Q: What chemical problem does this site pose?

A: The target, a RelE/ParE family toxin of a type II toxin-antitoxin system from Alphaproteobacteria, presents hydrophobic side chains beside charged ones and an exposed stretch of strand. A partner must cover the greasy parts while satisfying the polar groups. All structures here are predicted, and each effect comes from comparing computed interfaces, with nothing measured.

Q: The target reads: MRRRRLVIAPEAEADLVEIEEQLLRVASSRTTNAFLGRIFAFLGGLQTASERGHRRDDIRRRLRIIGFERRLTIAFAVHEDRVDILRVFRAGRDWEAEFDEG

The starting minibinder, 84 residues long, reads: DLLKFLKPGMTFDEAAKALDKIKVEMENGLGPARAFIVYMAAMNTLIDLQDAGGQSDDEPLTDEQLDKLKQAVTNNYEAAKAAQ

Predicted starting complex, target first:
Amino acid sequence: MRRRRLVIAPEAEADLVEIEEQLLRVASSRTTNAFLGRIFAFLGGLQTASERGHRRDDIRRRLRIIGFERRLTIAFAVHEDRVDILRVFRAGRDWEAEFDEG
Amino acid sequence: DLLKFLKPGMTFDEAAKALDKIKVEMENGLGPARAFIVYMAAMNTLIDLQDAGGQSDDEPLTDEQLDKLKQAVTNNYEAAKAAQ
Repeated sequence: MRRRRLVIAPEAEADLVEIEEQLLRVASSRTTNAFLGRIFAFLGGLQTASERGHRRDDIRRRLRIIGFERRLTIAFAVHEDRVDILRVFRAGRDWEAEFDEG
Repeated sequence: DLLKFLKPGMTFDEAAKALDKIKVEMENGLGPARAFIVYMAAMNTLIDLQDAGGQSDDEPLTDEQLDKLKQAVTNNYEAAKAAQ
């Protein structure tokens, strides 16, 4: 089993903070923290099970997309010794448009 | 910004002191997302120090010392989670 370090890109950091803020508007702190904890555990798991999700090299080199609990779409890139979390989108968002034309 | 406190060439004591400062920030006001972000950044910085041999000629950090610092970062994060 290959272990890769996990790196959170600045844009994904902002995404995670925004998700927390949005959840706190509509859910208790306890519910919000539990959901975020599951997200963080899932992201940590990509260090040893990195080659998951759907490959979208047509959009961006090394790009993979995976859904989380039908609530999030996680965009990440797999390198030899590193997994970069690029973005964390809410479900239903047109995430392909975020990468389009860049 | 908290990651400025972990620099190449630090002694073990300097690094431990920097981690105590990060611990205080995590306990005093970071929500779960920012706590995780700081945790991951601190862990990656320690890995970079270990990989680069970021040690002074006088008192280099050993692999054992770096492992203790990694464990301290992990313990700080788990404590922050429990307090949330």

How do they meet?

A: Mainly through the binder's second helix, which runs from the target's Glu20 across Ile8 to Arg5.

Q: G31E changes a binder loop glycine that grazes the target's Glu20. Is this variant predicted to bind more strongly than the start, or more weakly?

A: Much more weakly, with no reliable pose. Two neighboring carboxylates probably repel, though crowding may contribute.

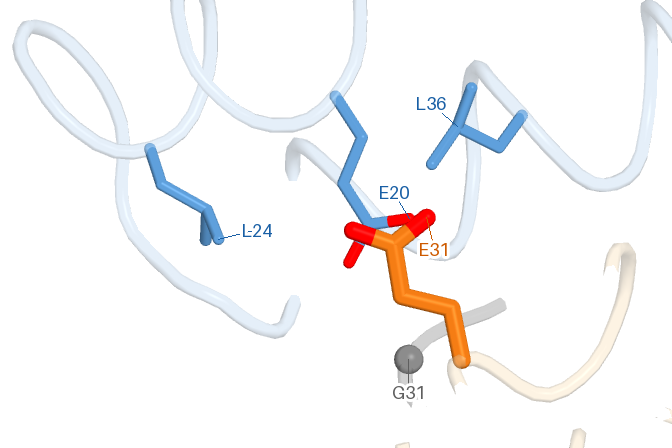
G31E overlaid on the earlier pose near target Glu20, with the old side chain gray, the new orange and target residues blue. Here and below, any dashes link polar atoms that lie close in one sampled model; some don't hold up in repeat predictions, and the text doesn't count them.

Q: Take P32E, F36M and D48I. Binder Pro32 contacts target Glu20, Asn33 and Leu36, binder Phe36 contacts target Ile8 and Phe40, and binder Asp48 pairs with target Arg5. Any predicted binding penalty?

A: Yes, a large one, and no dependable pose emerges. Lost packing or the lost salt bridge could be responsible.

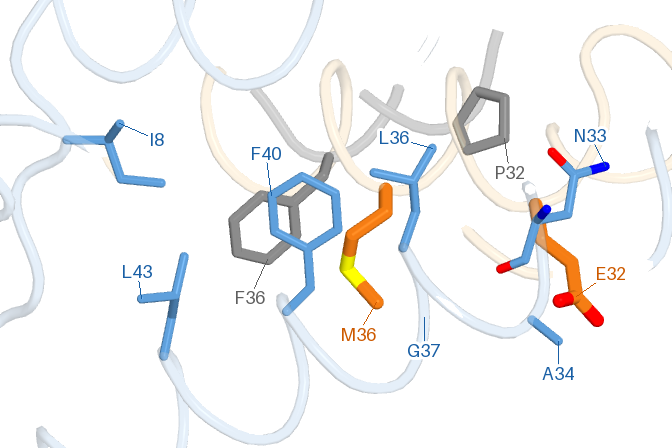
F36M and P32E with target Ile8, Leu36 and Phe40.

Q: G31R, N44I and D48W replace that glycine, that aspartate and binder Asn44, which hydrogen-bonds to the target's Leu6 backbone. What do they do to predicted affinity?

A: They reduce it sharply, leaving the placement uncertain. Isoleucine and tryptophan cannot reproduce the old polar links, which may explain it.

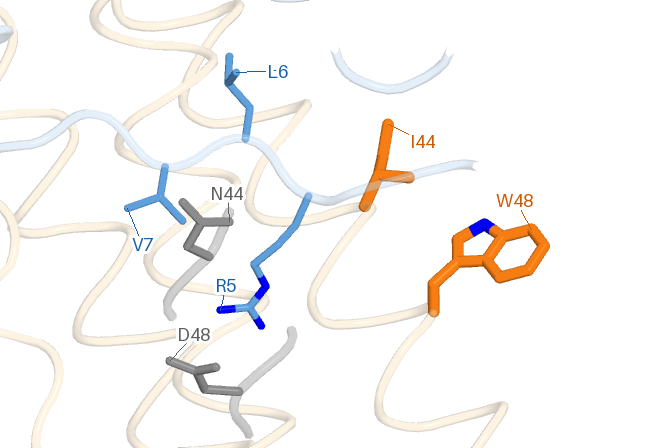
N44I and D48W overlaid on the earlier pose by target Arg5 and Leu6.

Q: N44H and D48N alter the same partners of target Leu6 and Arg5. What's the predicted effect on binding?

A: Negative, strongly so, without a trustworthy pose. Polarity alone seems insufficient: the amide's geometry, the acid's charge or both may matter.

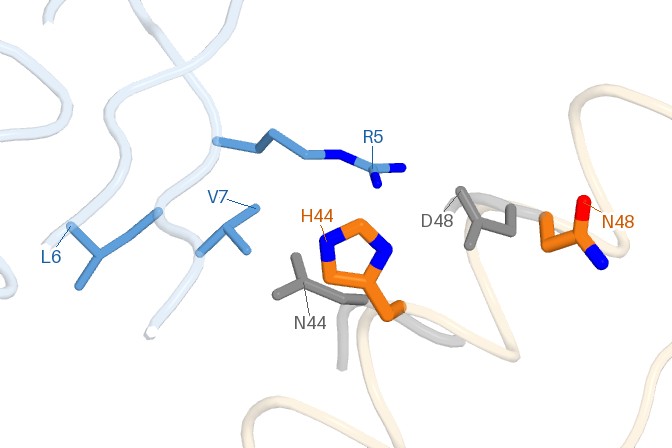
N44H and D48N overlaid on the earlier pose by target Arg5 and Leu6.

Q: Consider F5H with M40Q. Binder Phe5 has no lasting target contact, while Met40 rests on target Leu6 and Ile8. Pick the word for predicted binding: stronger or weaker?

A: Neither; about equal, so the start remains the running best. The histidine stays disengaged, and glutamine keeps both contacts, perhaps because its reach resembles methionine's.

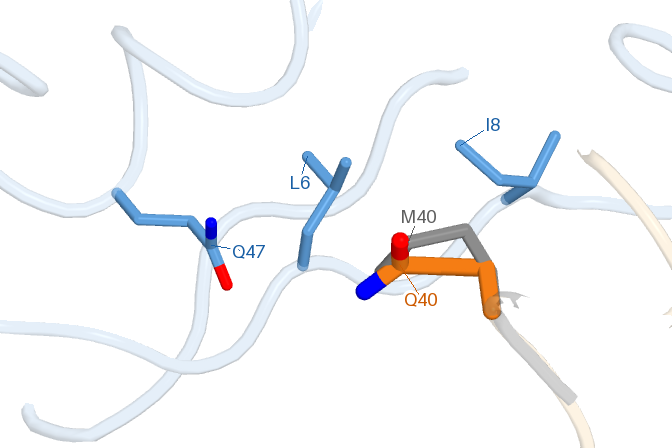
M40Q with target Leu6 and Ile8.

Q: Binder Gly31 skims target Glu20, and binder Tyr77, in the third helix, skims target Phe40. If G31P and Y77T were the only differences, would predicted binding remain the same?

A: No, it would increase, making this the running best. Pro31 still skims Glu20 and Thr77 makes no lasting contact. Binder Phe36 gains target Leu43 and binder Asn44 gains target Arg5, while binder Pro32 loses target Asn33. Proline may stiffen the loop, but the credit cannot be divided.

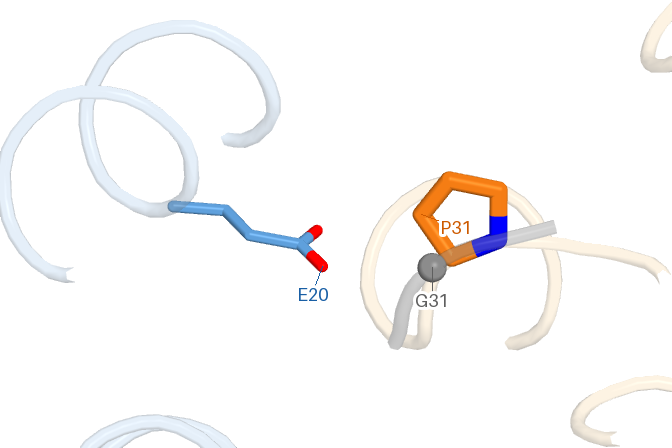
G31P beside target Glu20.

Q: P31S, P32L and R34Y replace binder residues lying against target Glu20, Leu36 and Val17, respectively. Is the predicted binder stronger than the running best, or weaker?

A: Stronger, and all three are carried forward. Ser31 and the Leu32 backbone hydrogen-bond to Glu20, Leu32 covers target Asn33 and Leu36, and Tyr34 keeps Val17. Binder Ala33 loses its packing against Glu20. The helix's start plausibly now suits both the carboxylate and its greasy surroundings.

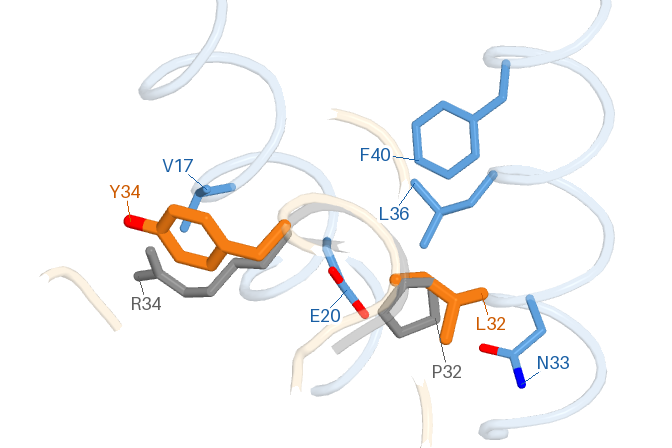
P32L and R34Y with target Val17, Glu20, Asn33 and Leu36.

Q: M40F and D51W replace binder Met40, on target Leu6 and Ile8, and Asp51, which brushes target Met1. Any predicted penalty?

A: Yes, a heavy one. The new phenylalanine meets target Leu6, Phe40 and Gly44, and the tryptophan brushes target Arg2. Binder Phe36 loses target Ile8 and Leu43, and binder Ala33 loses target Leu16, suggesting that added bulk displaces the helix.

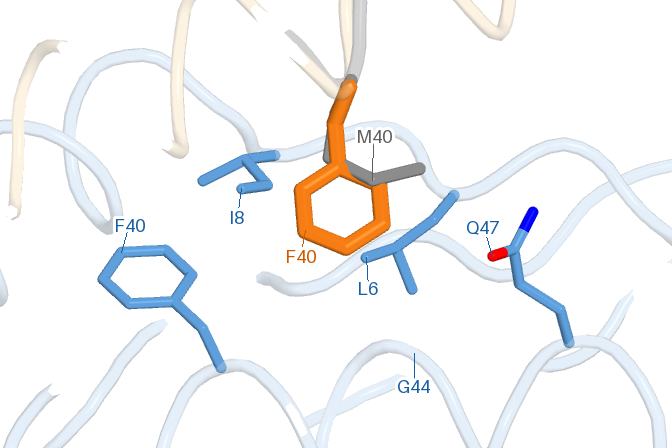
M40F with target Leu6, Ile8, Phe40 and Gly44.

Q: Binder Leu32 engages target Glu20, Asn33 and Leu36, and binder Gln50 lies against target Met1, hydrogen-bonding to its backbone. What do L32E and Q50L do to predicted affinity?

A: They reduce it greatly. Neither new residue holds a contact. Glutamate probably suits neither greasy Leu36 nor acidic Glu20, and leucine's side chain cannot hydrogen-bond.

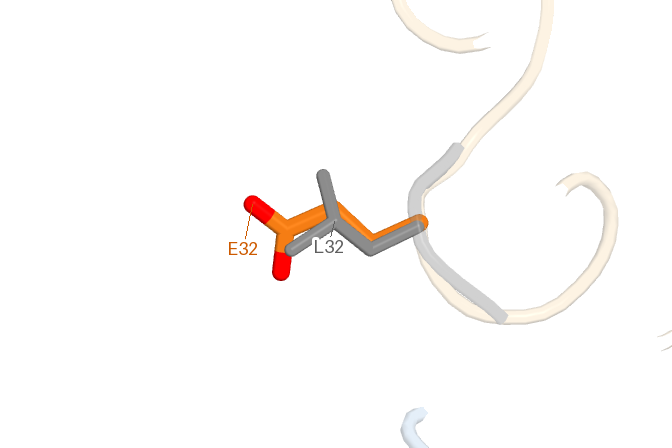
L32E, with the old binder overlaid on the new pose and no target residue near enough to draw.

Q: Now M40Q, N44Q and L46I. Binder Met40 touches target Leu6 and Ile8, Asn44 touches target Arg5 and bonds to Leu6, and Leu46 touches target Met1. The predicted effect?

A: Negative, and large. Gln44 keeps its contacts and adds a hydrogen bond to target Gln47, but Gln40 loses Ile8, Ile46 loses Met1, and contacts elsewhere fall away. M40Q was tolerated earlier, so the other changes or the combination seem likelier causes.

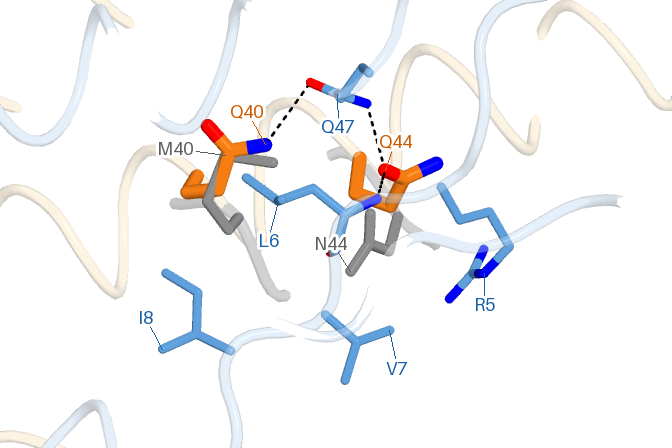
N44Q and M40Q with target Arg5, Leu6, Ile8 and Gln47.

Q: Binder Ala33 nestles against target Leu16 and Val17, its backbone bonded to Glu20, and binder Asp48 pairs with target Arg5. With A33F and D48Q, is predicted binding stronger or weaker?

A: Far weaker, with no credible pose. The ring probably overfills alanine's space, and glutamine gives up the charge.

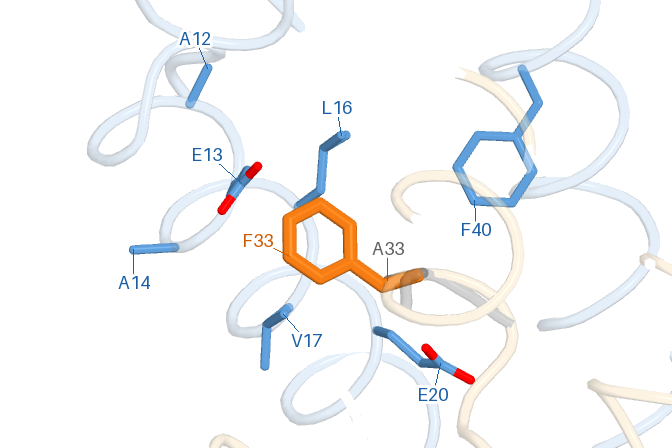
A33F overlaid on the earlier pose among target Leu16, Val17 and Glu20.

Q: L32M, A33E and L46W replace that alanine and the binder leucines on target Leu36 and Met1. Would predicted binding remain the same?

A: No, it would fall steeply, and the pose is unresolved. Crowding an acid in near target Glu20 is one plausible cause among three changes.

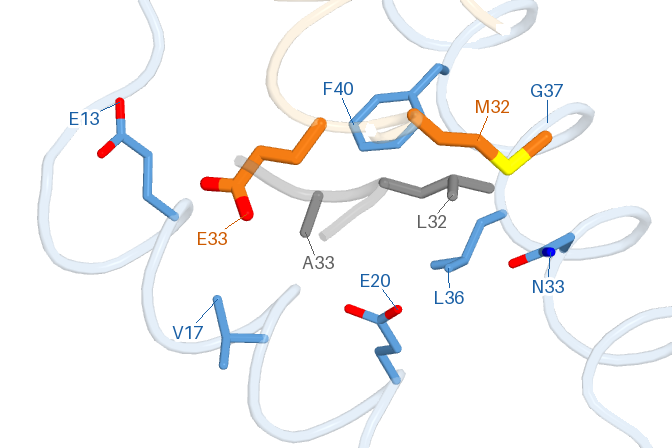
L32M and A33E with target Val17, Glu20 and Leu36.

Q: M40T, N44Y and I47D alter the binder residues covering target Leu6, Ile8, Arg5 and Met1. A stronger predicted binder, or a weaker one?

A: A much weaker one, lacking a reliable placement. Threonine may be too short and tyrosine too large, and an extra acid near Arg5 does not rescue them.

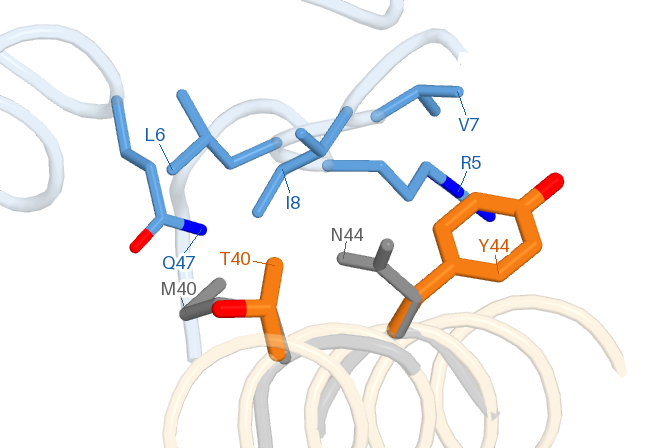
N44Y and M40T overlaid on the earlier pose by target Arg5, Leu6 and Ile8.

Q: N44W alone replaces the binder amide that touches target Arg5 and bonds to the Leu6 backbone. Any predicted penalty?

A: Yes, a severe one. The pose shifts, the tryptophan lands on target Gly44 and Gln47, and binder Phe36 loses target Ile8 and Leu43. The strand edge apparently needs a compact hydrogen-bonding partner.

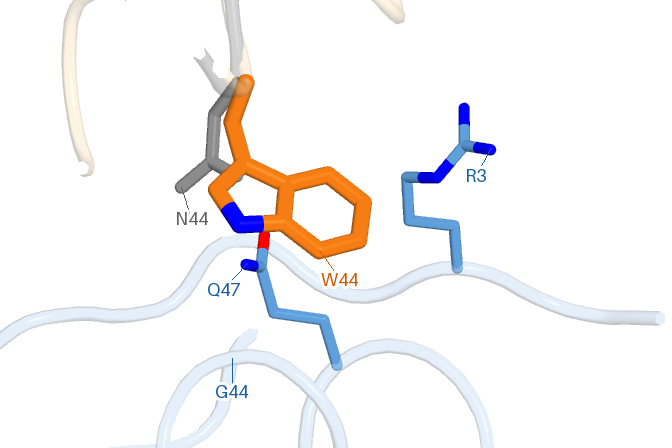
N44W near target Gly44 and Gln47, with the old binder overlaid on the new pose.

Q: Binder Phe36 and Met40 together cover target Leu6, Ile8, Phe40 and Leu43. What do F36E and M40S do to predicted affinity?

A: They reduce it. Glu36 retains only target Phe40, Ser40 hydrogen-bonds to the Leu6 backbone, and binder Ala33 leaves target Leu16 and Val17. The new bond seemingly cannot repay the lost hydrophobic burial.

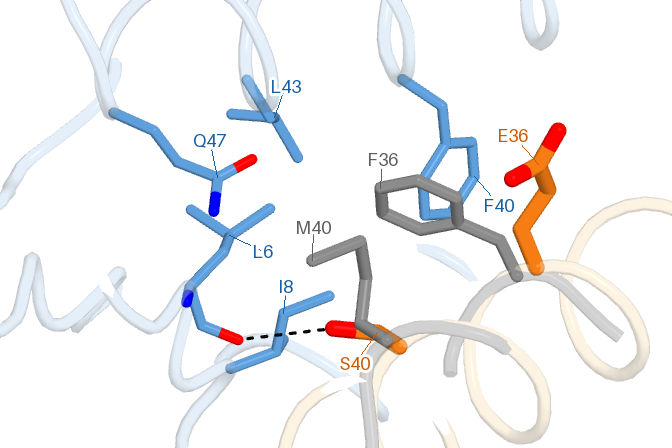
F36E and M40S with target Leu6, Ile8, Phe40 and Leu43.

Q: I37V and L46V shorten the binder residues resting on target Glu13 and Met1. The predicted effect?

A: Negative. Val37 keeps Glu13, while Val46 only grazes Met1. Looser packing may be responsible, but contacts also appear elsewhere, including a salt bridge from binder Asp20 to target Arg3, so the explanation is incomplete.

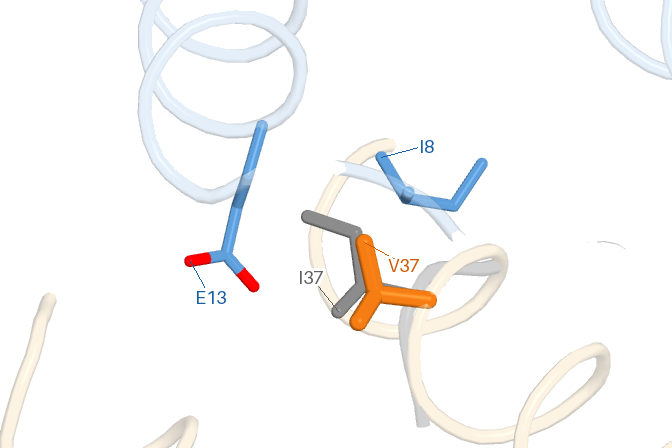
I37V with target Ile8 and Glu13.

Q: Binder Ser31 hydrogen-bonds to target Glu20, and binder Ala42 has no regular contact. With S31G and A42V, is predicted binding stronger or weaker?

A: Neither; about equal, and the running best stands. The hydrogen bond goes, binder Ala33 regains packing on Glu20, and Val42 stays uninvolved. Serine's bond therefore looks dispensable.

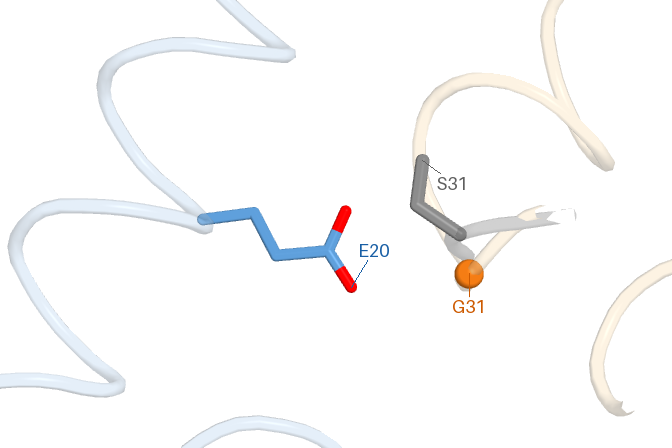
S31G beside target Glu20.

Q: Binder Phe12, in the first helix, brushes target Met1, Leu46 rests on it, and Phe36 covers target Ile8, Phe40 and Leu43. With F12L, F36V and L46W, would predicted binding remain the same?

A: No, it would drop sharply, with no dependable pose. Valine probably cannot span the ring's patch, though either other change could contribute.

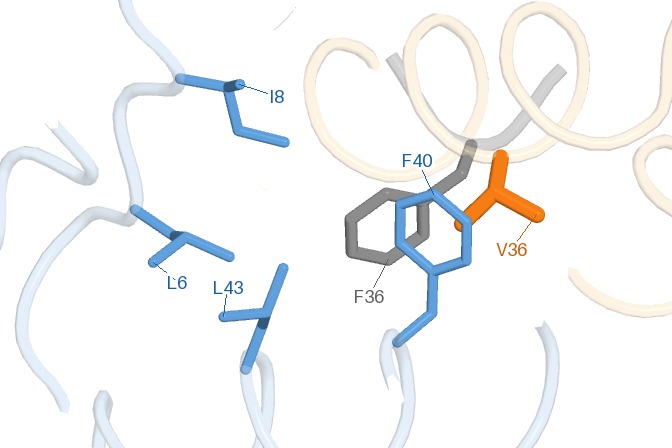
F36V with target Ile8, Phe40 and Leu43.

Q: A41K replaces an alanine in the binder's second helix that has no lasting target contact. A stronger predicted binder, or a weaker one?

A: A stronger one, and it becomes the running best. Lys41 forms a salt bridge with target Glu13. As the sole change it earns the credit, probably by reaching a charge that alanine could not.

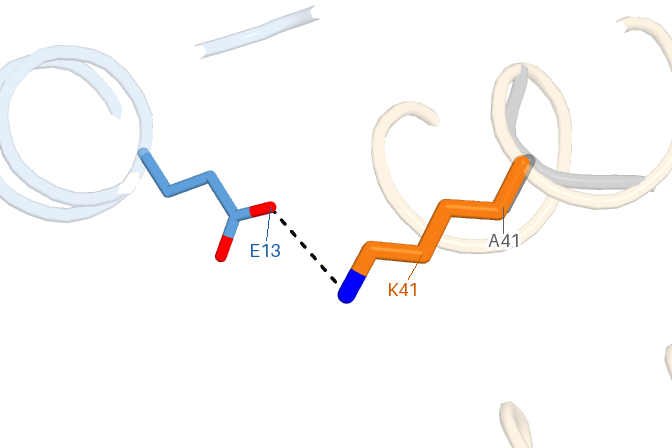
A41K with target Glu13.

Q: Which design is best overall?

A: That variant, which carries G31S, P32L, R34Y, A41K and Y77T. It is predicted to bind far better than the start, with a confidently modelled interface.

Its sequence is: DLLKFLKPGMTFDEAAKALDKIKVEMENGLSLAYAFIVYMKAMNTLIDLQDAGGQSDDEPLTDEQLDKLKQAVTNNTEAAKAAQ

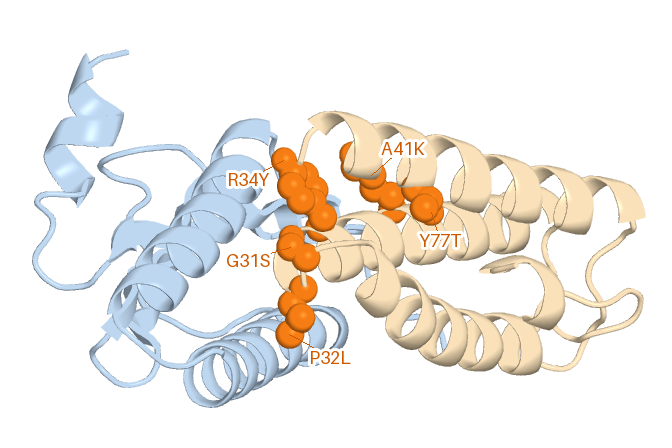
The final complex, with the target pale blue, the binder pale orange and changed side chains as orange spheres.

Q: What does this target want from a binder?

A: The predictions favor a helix with a hydrophobic center: binder Phe36 over target Ile8, Phe40 and Leu43, with a long, flexible residue such as Met40 over target Leu6 and Ile8. At the helix's start, they favor binder Leu32 on target Leu36 and a small Ala33 against target Leu16 and Val17, both offering backbone hydrogen bonds to target Glu20. Binder Tyr34 and Ile37 add packing on target Val17 and Glu13.

Farther along, they favor binder Lys41 opposite target Glu13, Asn44 on the target's Leu6 backbone, and Asp48 and Asp51 paired with target Arg5, which binder Ile47 also covers.

They disfavor acids at binder positions 31 to 33, large rings at 33, 40 or 44, and giving up the ring at 36 or the charge at 48. Most of those warnings rest on combined changes; only those against glutamate at 31 and tryptophan at 44 come from single ones.